# An antibody Fv against an Apibacter HU domain protein

The surface this Fv covers on the CCDC81-like prokaryotic HU domain-containing protein from Apibacter is largely helical, with glutamates set among hydrophobic side chains. Every structure and outcome here is a computed prediction, with no measurement behind it.

Target: MDIVKYCILLLEEANQVTLPSFGKFELKFNSVKKDKDTYQILPPSYSLYFTQQHNLNDTCLADVIAELKPTDIEKAKELVYQTISGWKTILKTHQYLNIENLGIFTAEKEKIIFNLSENSFTTYKNFGLPPL

Starting Fv: VH: QVQLVQSGAEVKKPGASVKVSCKASGYNFSNRLFNWMRQAPGQGLEWMGWIDTSNGETTYADKFQGRVTFTLDTSISTAYMELSRLRSDDTAVYYCARPPSKYIDTLFLKWGQGTLVTVSS VL: DVVMTQSPLSLPVTLGQPASISCRSSQSVLIGGKLTRFHWYLQKPGQSPQLLIYLNSYRAWGVPDRFSGSGSGTDFTLKISRVEAEDVGVYYCMQSQQKPRTFGQGTKLEIK

Numbering is sequential along each chain, and residues without a chain label belong to the target. Initially, CDR-H3 lies across L9, L10, E13, V64 and L68, while heavy-chain R32 and R98 form salt bridges with E67. The light chain reaches E12, E13, K69 and P70. Each step modifies the template, the best design so far, which is replaced only when predicted binding improves.

## The light-chain loops and the CDR-H3 tip

In step 1, the light-chain G33->Y/Y58->F variant is predicted to perform on par with the template. The CDR-L1 tyrosine rests on Y46, where glycine only grazed K125, and the CDR-L2 phenylalanine gains contact with K5. The pose shifts, and the added packing brings no evident benefit.

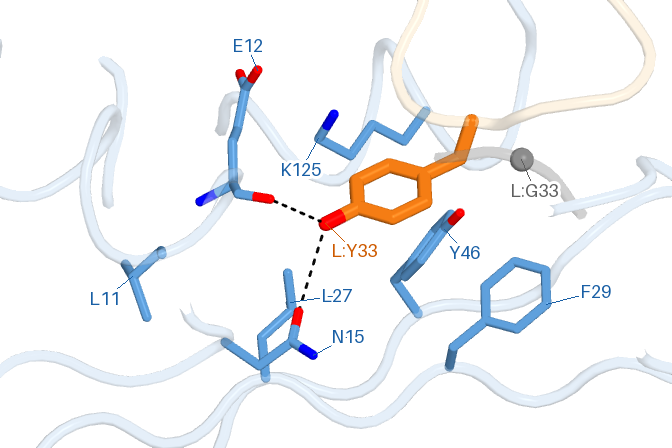
Light-chain G33->Y, with the old side chain gray, the new one orange, and target residues including Y46 and K125 blue. The close-ups each come from a single predicted structure, whose polar contacts are dashed; only those that persist from model to model count as bonds in the text.

Step 2 evaluates heavy-chain I104->V/light-chain K34->G, and the result is modelled to bind about as tightly as the template. Valine keeps E13 but gives up L9, L10 and V64, suggesting that isoleucine's extra reach is dispensable. The lysine had no stable contact to lose.

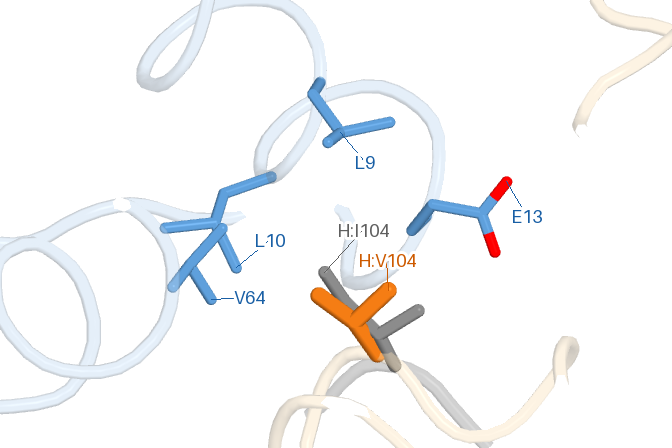
Heavy-chain I104->V beside target L9, L10, E13 and V64.

All told, step 3's light-chain G33->L/Y58->D is predicted to bind more strongly and becomes the template. In a shifted pose, leucine lies against E12 and aspartate forms a salt bridge with K5. Light-chain K34 gains F121 and a backbone hydrogen bond to E12. Charge pairing and aliphatic packing may suit these sites better than step 1's aromatics, though neither substitution is isolated.

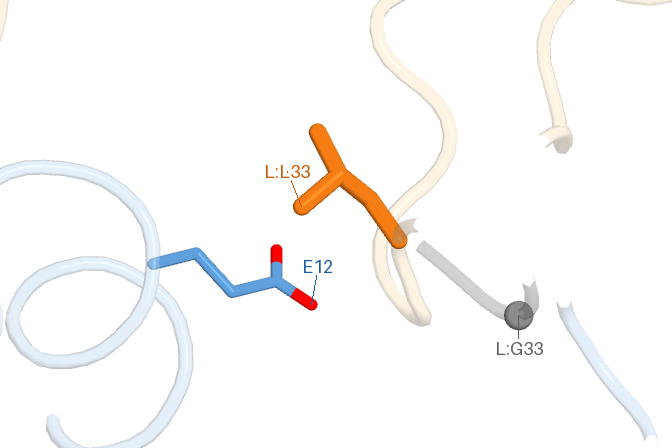
Light-chain G33->L near target E12, with the old binder laid onto the new pose.

Introduce heavy-chain I104->V/light-chain A60->L in step 4 and predicted binding improves, so both carry forward. Valine retains L9 and E13, while leucine settles against L68, which alanine scarcely reached. Since the valine was part of a neutral pair earlier, the new hydrophobic contact is the likelier cause.

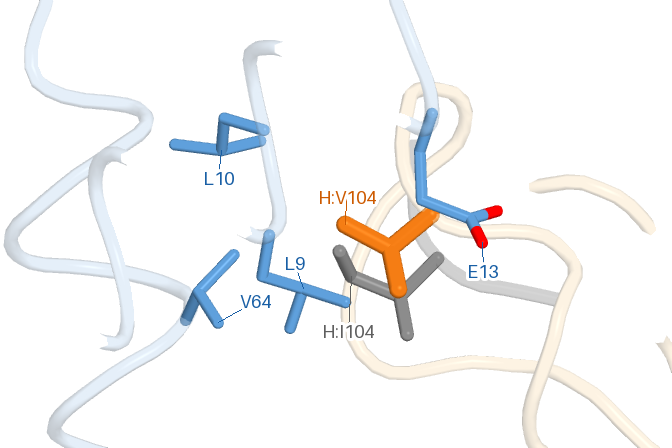
Heavy-chain I104->V among target L9, L10, E13 and V64.

## CDR-L1 and the surface around Y46

Consider step 5's heavy-chain Y103->S/light-chain G32->I, which worsens predicted binding. Isoleucine reaches E12, Y46 and Y124, but serine only brushes A14 and C60, where the tyrosine ring sat. Light-chain K34 also loses I8, F121 and its bond to E12. These losses may outweigh the new packing.

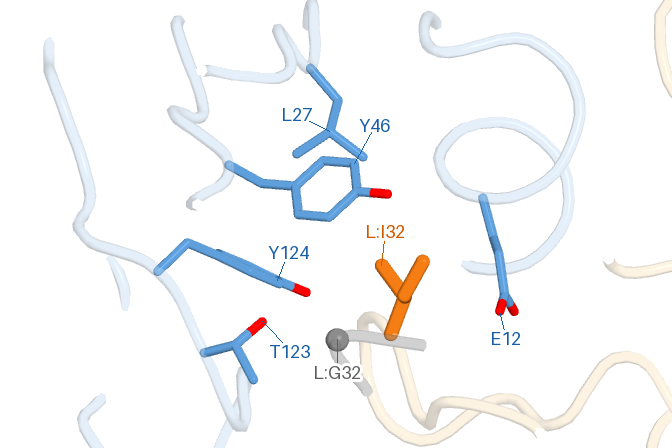
Light-chain G32->I near target E12, Y46 and Y124.

In step 6, heavy-chain L107->I/light-chain I31->A/G32->I is predicted to outperform the template and replaces it. The pose shifts, and light-chain I32 nestles against Y46, F121 and Y124. Both it and light-chain A31 make backbone hydrogen bonds to T122, while the heavy-chain substitution loosens contact with L68. Compared with step 5, a smaller neighbour may help the light-chain isoleucine seat, and heavy-chain Y103 is still present.

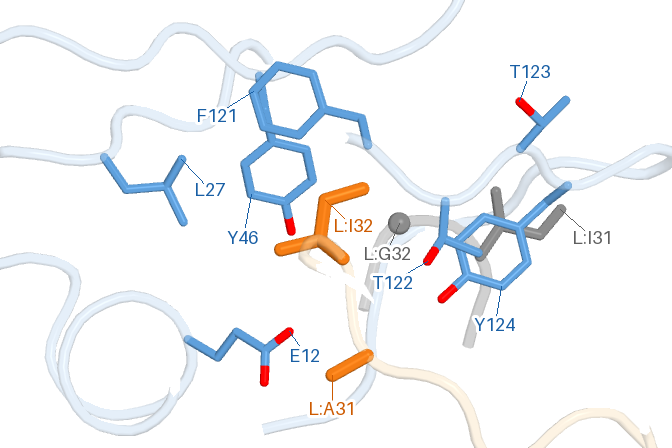
Light-chain I31->A/G32->I with target Y46, F121, T122 and Y124.

Step 7 evaluates heavy-chain V104->N/light-chain I32->Q, giving a far looser predicted binder. Asparagine loses L9 and V64. Glutamine keeps Y46 but loses F121, Y124 and the T122 bonds as the pose moves. Both put polar amides on hydrophobic patches, which probably repay little of the cost of shedding water.

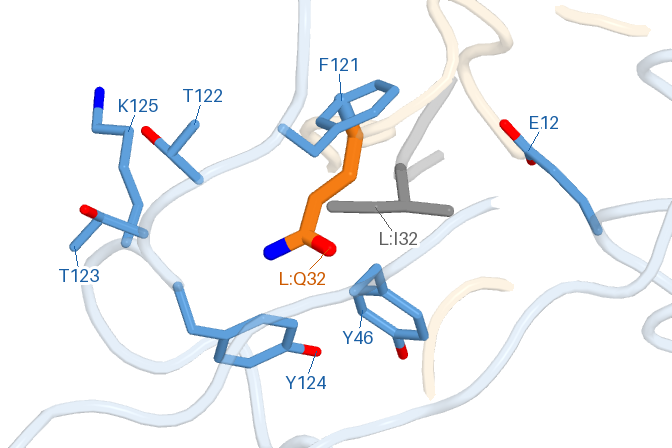
Light-chain I32->Q beside target Y46, F121, T122 and Y124.

Overall, step 8's light-chain A31->V/K34->N/L35->Y is expected to bind far more weakly. Valine loses alanine's hold on E12 and T122, and asparagine drops lysine's bond to the N119 backbone. Tyrosine keeps most of leucine's helix contacts, but the pose shifts and light-chain I32 loses F121 and its backbone pairing with T122. Added bulk may displace the loop.

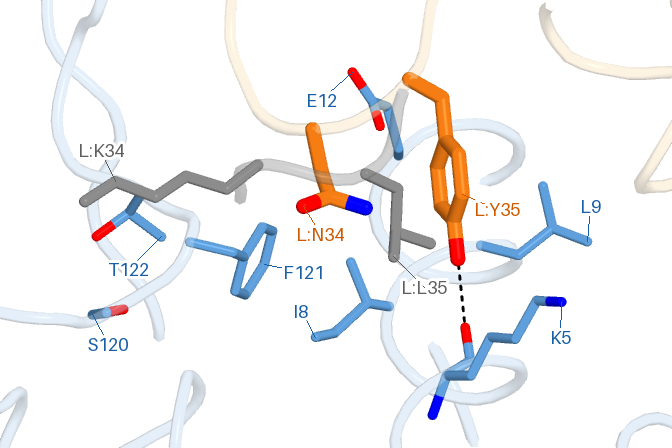
Light-chain K34->N/L35->Y with target K5, I8, E12 and T122.

## Contacts around E13, K5 and L68

Introduce heavy-chain W50->V/T106->A in step 9 and predicted binding hardly shifts. Neither tryptophan nor valine engages the target steadily. Alanine removes threonine's hydrogen bond to E13, which appears expendable, although new packing of heavy-chain I107 on L9 may compensate.

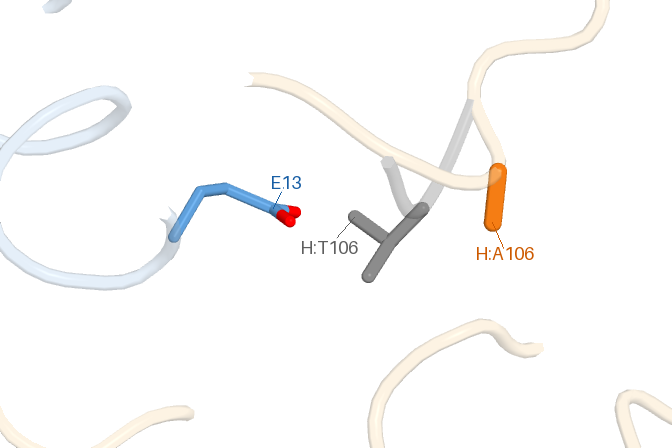
Heavy-chain T106->A beside target E13.

Consider step 10's light-chain A31->I/Y54->V, which weakens modelled binding. Isoleucine touches T122 without alanine's backbone bond. In the framework, valine loses both the tyrosine's hydrogen bond to Y6 and its contact with L68. Light-chain L35 also lets go of E12. Either substitution could be responsible.

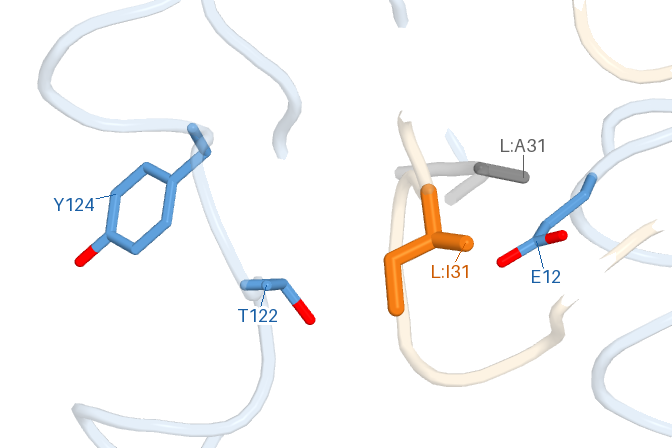
Light-chain A31->I near target E12, T122 and Y124.

In step 11, heavy-chain D105->E/light-chain D58->G is predicted to perform about level with the template. Glutamate withdraws from E13, giving up a backbone bond but easing a close approach of like charges. Glycine removes the K5 salt bridge, while heavy-chain R32 gains one with E67. Gains and losses may cancel.

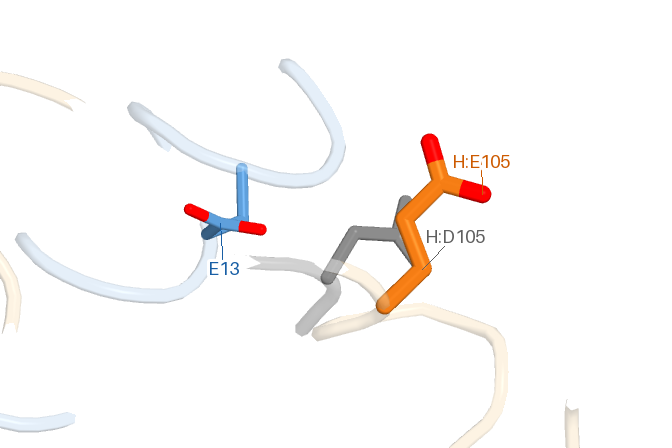
Heavy-chain D105->E beside target E13.

## The aromatic patch at F121

Step 12 evaluates light-chain I32->M/W61->Y, and the result is a looser binder in the model. Methionine reaches L27 and keeps Y46 and F121, but loses Y124 and the T122 bonds. Tyrosine retains K69 and P70 without tryptophan's L68 packing or bond to the E67 backbone. Shape may matter as well as hydrophobicity.

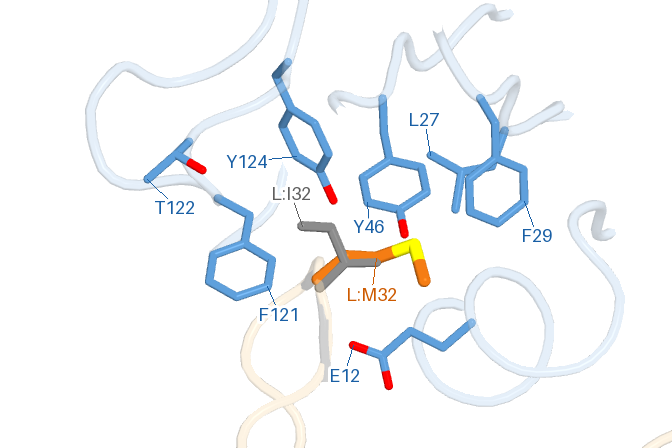
Light-chain I32->M among target L27, Y46, F121 and Y124.

Taken together, step 13's light-chain I32->A/L33->I substitutions give weaker predicted binding. Alanine only skims the aromatic patch and loses the T122 bonds. Isoleucine, branched closer to the backbone, fails to reproduce leucine's contacts with I8, L11, E12 and F121. Both flanking residues also lose T122 contacts, suggesting that the loop binds as a unit.

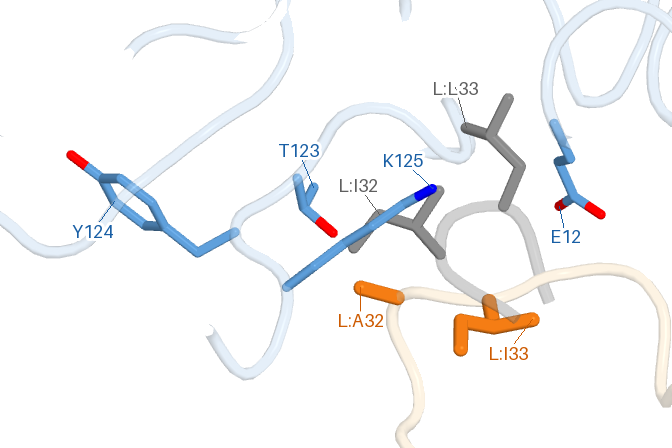
Light-chain I32->A/L33->I near target E12, Y124 and K125, with the old binder laid onto the new pose.

## The helix face from K5 to E13

Introduce heavy-chain L109->R/light-chain L35->Q/R37->G in step 14 and predicted binding declines steeply. Glycine erases the salt bridges to E12 and E13, and glutamine loses leucine's packing on K5 and L9. New bonds from the heavy-chain arginine to the E67 backbone and from glutamine to the K5 backbone apparently cannot compensate.

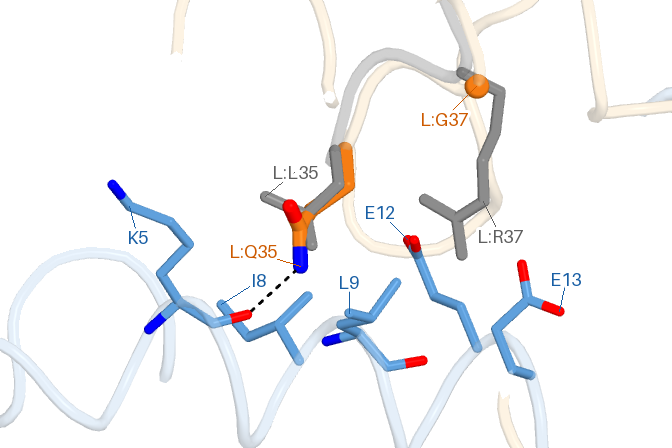
Light-chain L35->Q/R37->G with target K5, L9, E12 and E13.

Consider step 15's heavy-chain V104->I/light-chain L35->I/Q98->R, which lowers predicted affinity. The heavy-chain isoleucine adds L10, the light-chain one keeps leucine's partners, and arginine stays clear of the target. These local contacts do not explain the decline. Elsewhere, heavy-chain Y103 loses A14, and light-chain W61 loses its E67 bond and L68 packing.

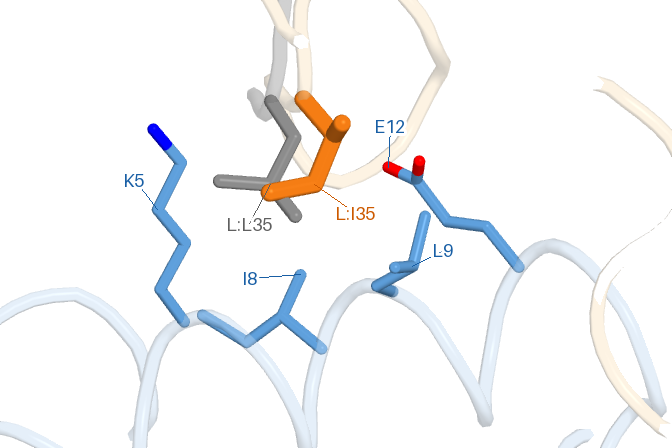
Light-chain L35->I beside target K5, I8, L9 and E12.

In step 16, light-chain L35->Y/R37->N/D58->W is predicted to perform worse than the template. Tyrosine loses K5 and L9, and the other substitutions remove the salt bridges to E12, E13 and K5. Tryptophan lies on K5 and I8 in a shifted pose, seemingly too little to offset those losses.

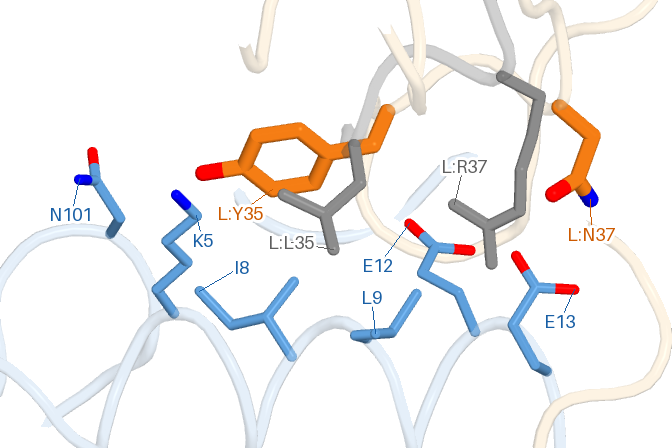
Light-chain L35->Y/R37->N near target I8, L9, E12 and E13.

Step 17 evaluates light-chain L35->H/Q98->I, yielding a looser predicted binder. Histidine keeps leucine's partners and adds a hydrogen bond to E12, while the CDR-L3 site remains out of contact. However, the pose shifts and light-chain I32 loses F121 and its backbone pairing with T122. The local gain may come at the loop's expense.

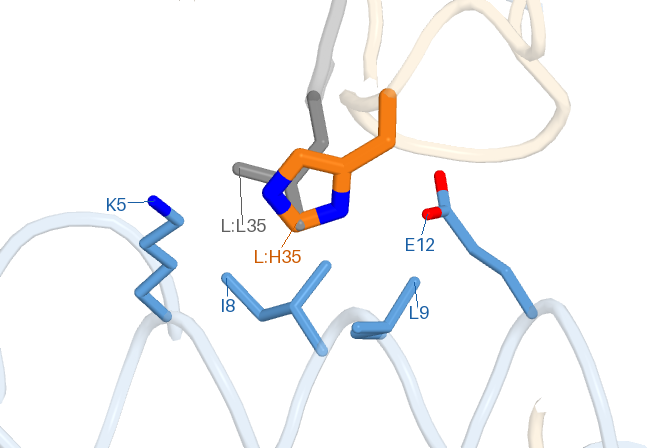
Light-chain L35->H beside target K5, I8, L9 and E12.

## The interface as a whole

The best design is the template from step 6, predicted to bind far better than the start, with a confidently modelled interface. It carries heavy-chain I104->V/L107->I and light-chain I31->A/G32->I/G33->L/Y58->D/A60->L.

Final Fv: VH: QVQLVQSGAEVKKPGASVKVSCKASGYNFSNRLFNWMRQAPGQGLEWMGWIDTSNGETTYADKFQGRVTFTLDTSISTAYMELSRLRSDDTAVYYCARPPSKYVDTIFLKWGQGTLVTVSS VL: DVVMTQSPLSLPVTLGQPASISCRSSQSVLAILKLTRFHWYLQKPGQSPQLLIYLNSDRLWGVPDRFSGSGSGTDFTLKISRVEAEDVGVYYCMQSQQKPRTFGQGTKLEIK

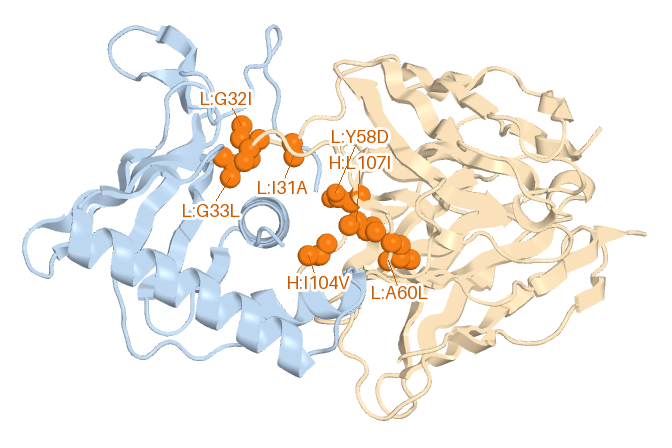
The final complex, with the target pale blue, the binder pale orange, and side chains that differ from the start as orange spheres.

Because substitutions come in groups, preferences at single positions are inferences. The predictions favor a closely fitted CDR-L1: small light-chain A31, branched light-chain I32 against Y46, F121 and Y124 with its backbone paired to T122, and leucines at light-chain 33 and 35 along the helix. Positively charged light-chain R37 complements E12 and E13.

Around L68, they favor light-chain Y54, L60 and W61. In CDR-H3, they favor aromatic heavy-chain Y103 and aliphatic heavy-chain V104, while heavy-chain R98, never varied, pairs with E67. The heavy-chain T106 hydrogen bond and light-chain D58 salt bridge appear negotiable. The changes to avoid are polar side chains on the hydrophobic patches, extra bulk at light-chain 31, loss of light-chain R37, and even conservative replacements at light-chain 32, 33 and 35.